Student: The target is a bacterial (2Fe-2S)-binding protein: MFVAEKKLIHVTSTSDIPNTGFSFEVKNRKIALYMIKDKVYALDDRCTHMRIQMTKGFRNGDIIGCPVHGALFDIATGKVLQAPAYRDIPTFDVIVKNGEVYFDTDQIVDAPELKF

The starting minibinder is: SEELIKSLRELEDKFLAIAKELGDDLLRKRTQFYFDYAIKFARGELDEEIKPEHIANNIRIAYANYKKYVSDEDVEKVIEEVRRLQ

Predicted structure:
């Protein structure tokens, strides 16, 4: 266990998150931020079926969709709502403090190039 | 294309009336998603990498939940209109 602080990065302000999502990268993994009312949700920015960036897709309310293949997912939970995807999108925790979003990079535990 | 947007809204209205009668809120939300997306496409408001075939596929996915209630003919007419936007 580390005695040192978590590896938090500042991502963006909540006021800067577009309705269609704010994409950022940690350890070669793209992460998308969405706002529902005053709460921030973080999801993997790629459709689990086809690696397409979800932030390039469309959003209606609490639902986002793959721009190419029509799979739908719930923003708050990452759950699949409509085929062709059958796996939920991974979700992540964020810390919001004074309208600023922070992300603990330790949530990204795999080194992409060394493990696969 | 104003004619395509009208056709999309008419088909959406048929689907949404059915979803309301079934009391299926998730079906309603999914339906609205696909038709709102299609209407944005018809208005030229989507990224250029989104092609008519992507929209046609979305409409077929939406229709899969309504096959018991709505004829294939009504849906295929709208799909053909979408494909003409090449």
């Amino acid at each position: 266990m580390f005695v040192a602080e978590k590896k938090l990065i500042h991502v963006t302000s909540t006021s800067d998150i577009p309705n269609t999502g704010f994409s950022f990268e940690v350890k070669n993994r793209k992460i998308a931020l969405y706002m529902i009312k005053d709460k921030v949700y973080a999801l993997d920015d790629r459709c689990t079926h086809m690696r397409i960036q979800m932030t390039k897709g469309f959003r209606n309310g609490d639902i986002i969709g793959c721009p190419v293949h029509g799979a739908l997912f719930d923003i708050a939970t990452g759950k699949v709502l409509q085929a062709p995807a059958y796996r939920d999108i991974p979700t992540f925790d964020v810390i919001v403090k004074n309208g600023e979003v922070y992300f603990d990079t330790d949530q990204i535990v795999d080194a992409p190039e060394l493990k696969f | 294309s104003e004619e395509l947007i009208k056709s999309l809204r008419e088909l959406e209205d048929k689907f949404l009336a059915i979803a309301k009668e079934l009391g299926d809120d998730l079906l309603r939300k999914r339906t609205q998603f696909y038709f709102d997306y299609a209407i944005k496409f018809a208005r030229g408001e989507l990224d250029e990498e989104i092609k008519p075939e992507h929209i046609a596929n979305n409409i077929r996915i939406a229709y899969a939940n309504y096959k018991k209630y709505v004829s294939d003919e009504d849906v295929e007419k709208v799909i053909e209109e979408v494909r003409r936007l090449q």

Tutor: Every structure and binding outcome here is computed rather than measured.

Student: Is D36T+I50L worth pursuing for binding?

Tutor: No, it is predicted to bind worse. Binder position 36 lies in the second helix and 50 in a loop. Neither the starting design nor this candidate docks convincingly, so contacts cannot explain the drop. The starting design remains the parent.

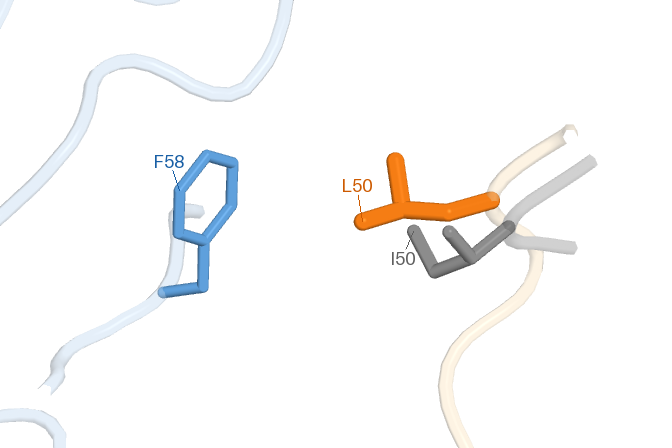
I50L near target F58, with the old binder laid onto the new pose, the old side chain gray, the new one orange and target residues blue. These views use one predicted model apiece and draw its polar contacts as dashes; the text follows the consensus of the predictions, so the two can differ.

Student: I need a binder at least as good as the parent. Does K29F+Q32W+I50F clear that bar?

Tutor: No, the prediction falls short. It adds aromatic rings to the second helix and the loop, but the placement stays uncertain. Extra hydrophobic bulk does not by itself define an interface.

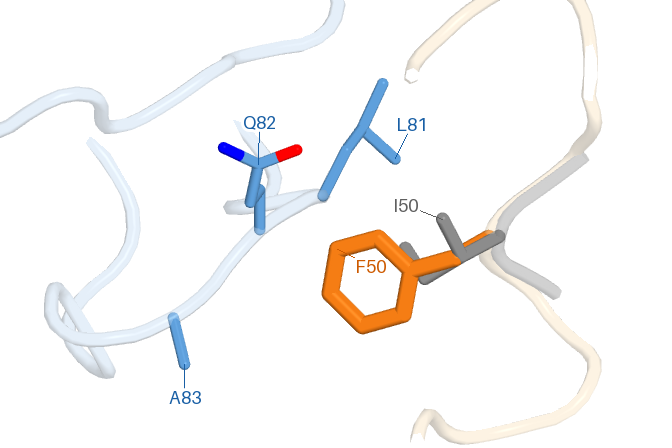
I50F near target L81, Q82 and A83, with the old binder laid onto the new pose.

Student: Does R30K improve affinity?

Tutor: Yes, predicted affinity improves, and this becomes the parent. With arginine there is no reliable pose. Now K30, in the second helix, lies against target L72 and L81 and hydrogen-bonds to the L81 backbone and to Q82. Both residues are positive, so shape probably matters: lysine's compact amine may fit where arginine's broad tip does not.

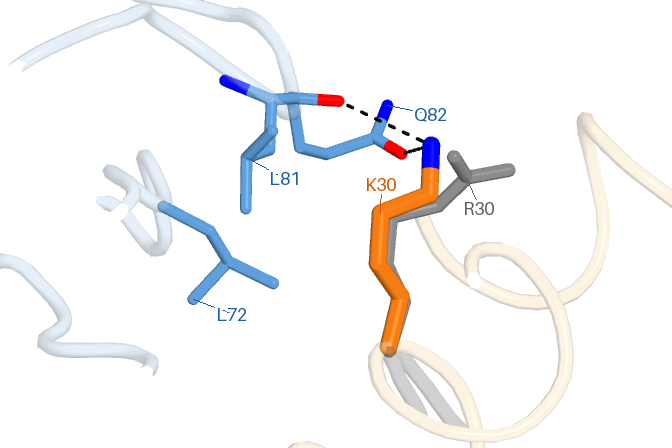
R30K beside target L72, L81 and Q82.

Student: Give a verdict on D36N+I61Y: tighter, looser or the same?

Tutor: Looser, by prediction. In the parent, D36 rests against target F58 and hydrogen-bonds to target N60, while I61, in the third helix, meets target Q82. The candidate has no dependable placement. Either the lost charge or the larger ring could be responsible.

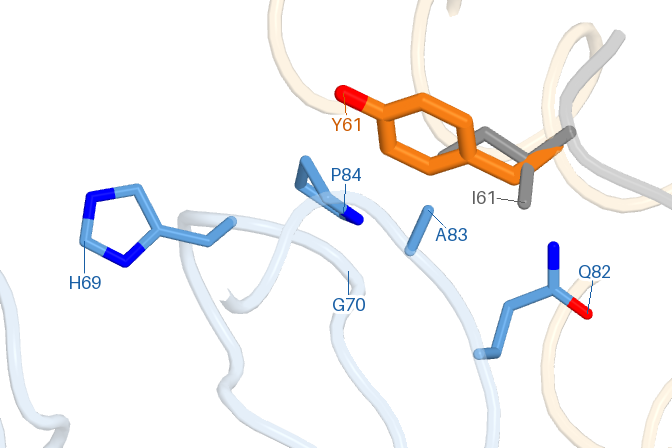
I61Y near target H69, G70, Q82, A83 and P84.

Student: Is K30Y worth pursuing?

Tutor: No, modelled binding is worse, and the pose becomes uncertain. Tyrosine can donate a hydrogen bond, but its rigid ring presumably cannot follow lysine's path past target L72 to the L81 backbone and Q82.

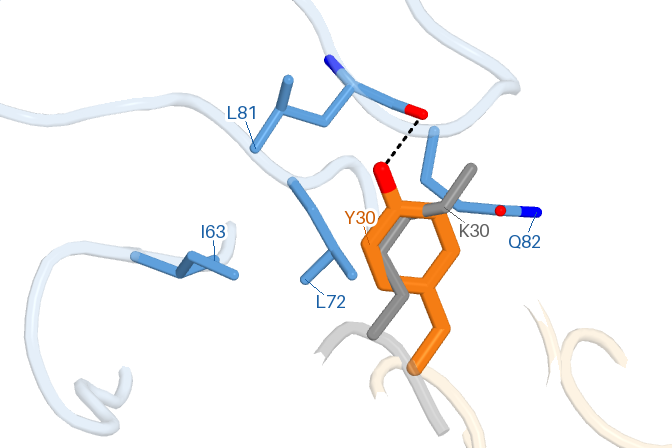
K30Y with target I63, L72, L81 and Q82.

Student: Does K30L at least match the parent?

Tutor: No, it is predicted to fall short, again without a settled pose. Leucine might seem suited to target L72 and L81, but its side chain cannot make lysine's hydrogen bonds. This suggests that hydrophobic contact alone is insufficient here.

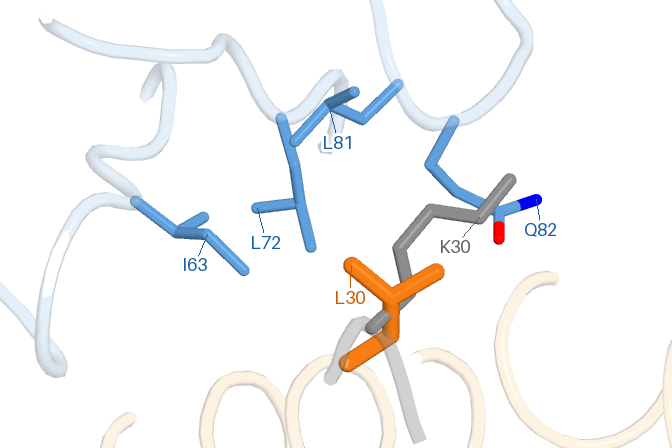
K30L with target I63, L72, L81 and Q82.

Student: Does K30L+N58Y raise affinity?

Tutor: No, computed affinity drops. The parent's N58, in the third helix, only grazes target H69 and G70. A tyrosine there does not restore the docking lost with K30L. Since K30L is harmful alone, we learn little about N58Y itself.

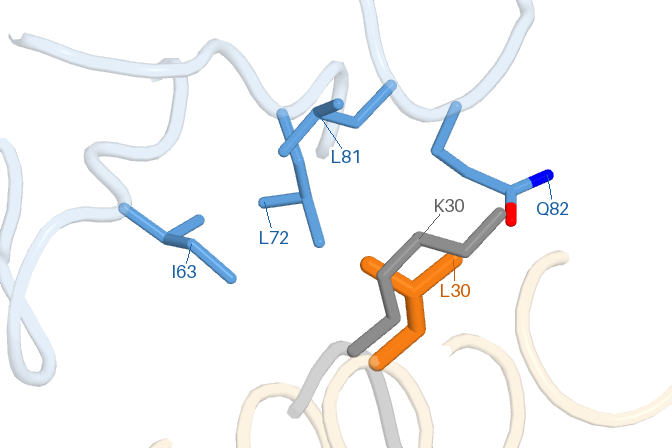
K30L in this candidate, near target I63, L72, L81 and Q82.

Student: What is the verdict on L26M+F33L+N57D?

Tutor: Looser in the prediction, with no trustworthy pose. Binder L26 only brushes target L81, and binder N57 brushes target H69. F33, however, reaches from the second helix across the target's strands, touching F58, R59, N60, I63, I64, G65 and L72. Losing that broad ring is my main suspect, though it is not isolated.

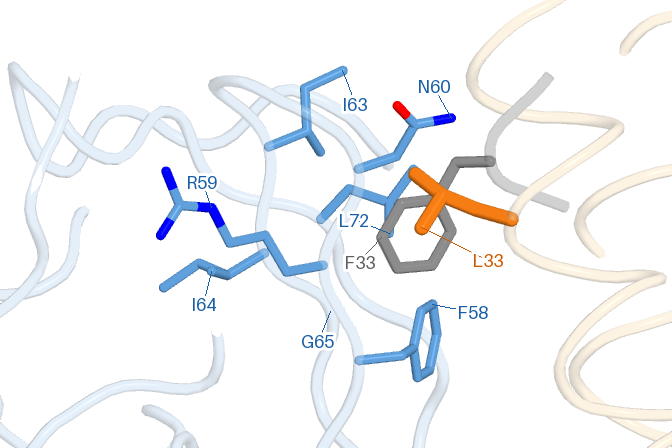
F33L against target F58, R59, N60, I63, I64, G65 and L72.

Student: Is Q32N+I61A worth pursuing?

Tutor: Yes, it is predicted to bind far better and becomes the parent. Binder position 32 skims target N60 both before and after. Where I61 leaned against target Q82, A61 hydrogen-bonds to it through the backbone, and binder N57 gains a hydrogen bond to the backbone of target V68. A smaller side chain may let the third helix settle closer, although Q32N could contribute too.

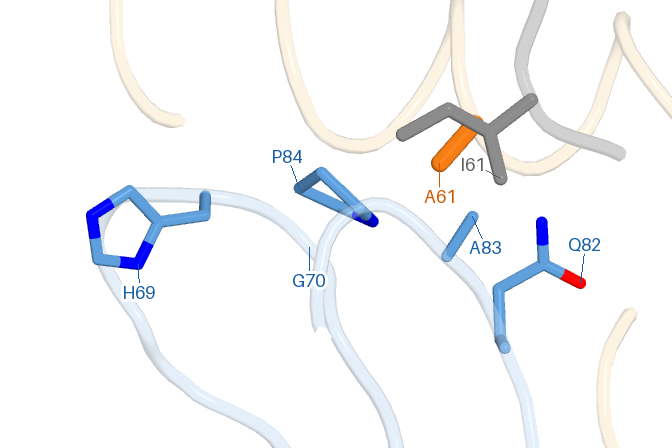
I61A near target H69, G70, Q82, A83 and P84.

Student: Does F33L+Y34L+N58F hold the parent's level?

Tutor: No, it falls far short in the model, and the docking becomes unreliable. Besides removing F33's ring, it removes binder Y34, which contacts target G70, L72 and Q82 and hydrogen-bonds to the G70 backbone. Leucine offers neither that flat surface nor a hydroxyl. N58F also puts bulk where asparagine lightly touches the target from C66 to G70. Any of these could hurt.

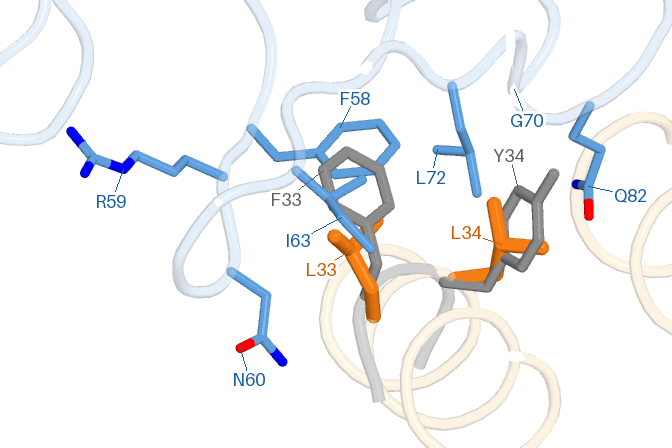
F33L+Y34L with target F58, R59, N60, I63, G70, L72 and Q82.

Student: Does Y37F+K40A+A64E improve affinity?

Tutor: Yes, expected affinity rises, making this the parent. In the second helix, F37 keeps tyrosine's contacts with target F58 and P67 and adds target G57. A40 touches target F58 as lysine did, and binder position 64, in the third helix, makes no lasting contact either way. Binder D47 also comes to rest against target K56. These modest shifts do not single out a cause.

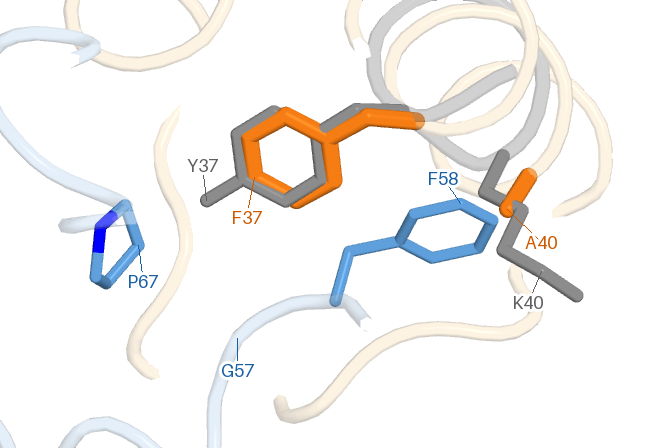
Y37F+K40A beside target G57, F58 and P67.

Student: And the verdict on K29R+F37N?

Tutor: Much looser, as predicted binding goes. R29 engages target I63 more fully than lysine did, but N37 keeps only target F58, giving up G57 and P67. Binder L46 and I50 move onto target F58 while D36 and A40 leave it, and D47 no longer rests against target K56. I infer that an aromatic ring at 37 helps organize this patch, though R29 may share the blame.

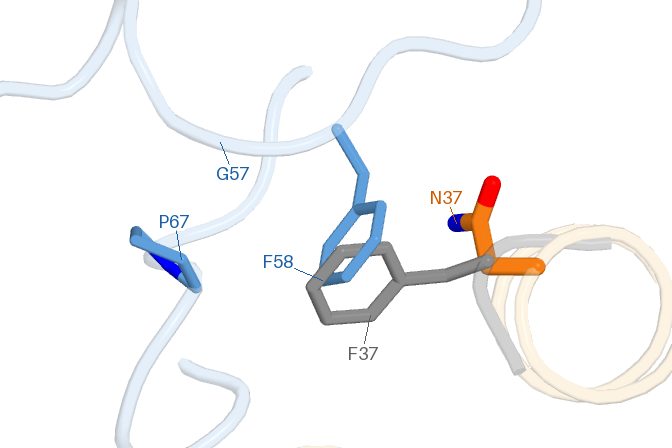
F37N beside target G57, F58 and P67.

Student: Is F37Y+D47N worth pursuing?

Tutor: Yes, it binds better in the prediction and is the new parent. The restored tyrosine gives up target G57 but keeps F58 and P67, and now hydrogen-bonds to the P67 backbone. In the binder's loop, N47 loses aspartate's salt bridge with target K56 and makes no regular contact. Binder L26 settles against target L81 and L46 against target F58, while A40 leaves F58 and I50 leaves P67. The new hydrogen bond plausibly helps, but neither substitution is tested alone.

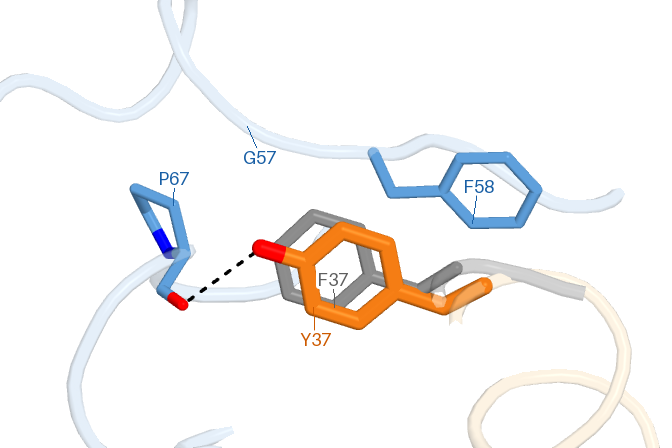
F37Y beside target G57, F58 and P67.

Student: Is K29H+E49P at least as good as that parent?

Tutor: No, it is predicted to fall far short. H29 grazes target I63 just as lysine does. P49 loses the loop glutamate's salt bridge with target K56, and although binder E48 takes over that pairing, L26 slips off target L81. Proline restricts the backbone, so it may distort the loop. A replacement salt bridge is evidently no guarantee.

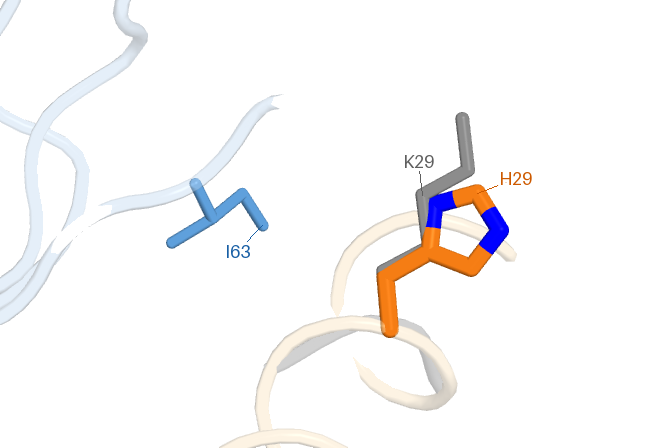
K29H near target I63.

Student: Does L26M improve affinity?

Tutor: No, predicted affinity is about steady, so the parent stays. Leucine, in the second helix, sits against target L81, whereas methionine lightly touches both L81 and I63. This edge of the interface seems to accept either hydrophobic chain.

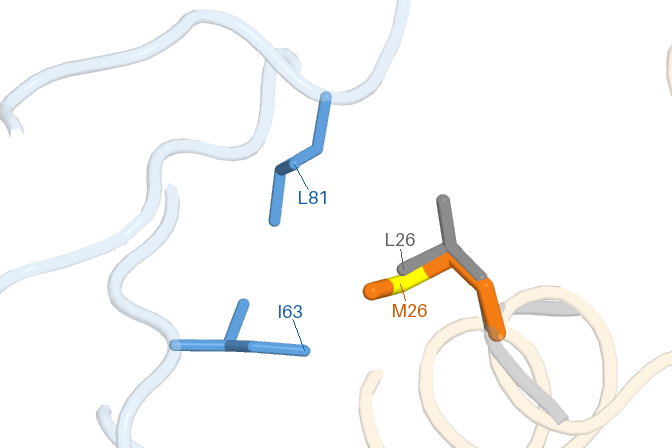
L26M near target I63 and L81.

Student: Tighter, looser or the same for L46Y+E49D?

Tutor: Far looser, in the model. Both loop positions disengage: Y46 loses leucine's contact with target F58, and D49 loses the salt bridge with target K56. Binder I50 regains target P67 without making up the loss. Aspartate keeps the charge but may be too short, and tyrosine may be too large for leucine's place.

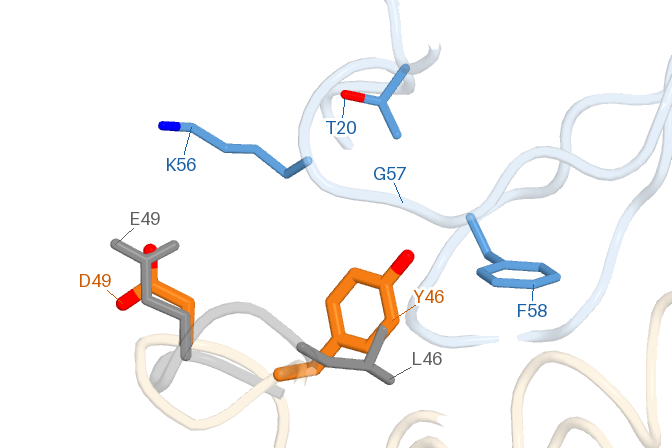
L46Y+E49D near target T20, K56, G57 and F58.

Student: Is L26F+K29I worth pursuing?

Tutor: No, predicted binding is far worse, and no clear pose remains. The parent's L26 meets target L81, and its K29 just reaches target I63. A rigid ring might crowd this edge, or beta-branched isoleucine might suit the helix poorly. The pair does not tell us which.

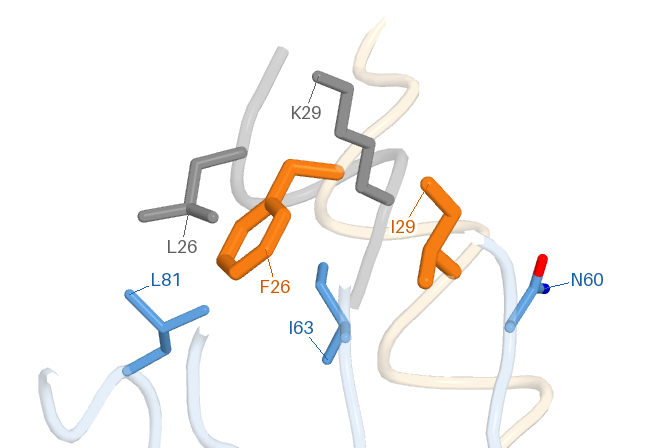
L26F+K29I near target N60, I63 and L81.

Student: Which design comes out best overall?

Tutor: The F37Y+D47N candidate. It carries R30K+Q32N+K40A+D47N+I61A+A64E relative to the start, with Y37 restored. It has a confidently modelled interface and is predicted to bind far better than the starting design.

Its sequence is: SEELIKSLRELEDKFLAIAKELGDDLLRKKTNFYFDYAIAFARGELNEEIKPEHIANNIRAAYENYKKYVSDEDVEKVIEEVRRLQ

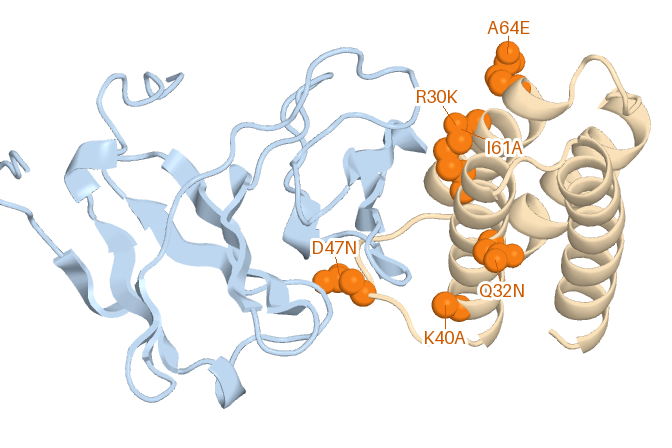
The whole final complex, with the target pale blue, the binder pale orange and side chains that differ from the start as orange spheres.

Student: What does this target want from a binder?

Tutor: The predictions favor a second helix presenting lysine at 30 to target L72, L81 and Q82. That is the best-isolated preference, since arginine, tyrosine and leucine all fare worse. Beside it they favor aromatic rings: F33 across the target's strands, Y34 reaching the G70 backbone, and Y37 against target F58 and P67. Binder D36 hydrogen-bonds to target N60, and position 26 takes leucine or methionine near target L81.

In the binder's loop, the favored design holds L46 against target F58 and a glutamate at 49 that reaches target K56. Its third helix is small at 61 and otherwise meets the target with polar residues: H54 lies against target V68, N57 and N58 bond to the backbones of target V68 and P67, and N65 and the A61 backbone bond to target Q82.

The predictions argue against trading away the rings at 33, 34 and 37, adding bulk at 26, 46 or 61, or putting aspartate or proline at 49. Those warnings come from combined substitutions, so they are less certain than the case for lysine at 30.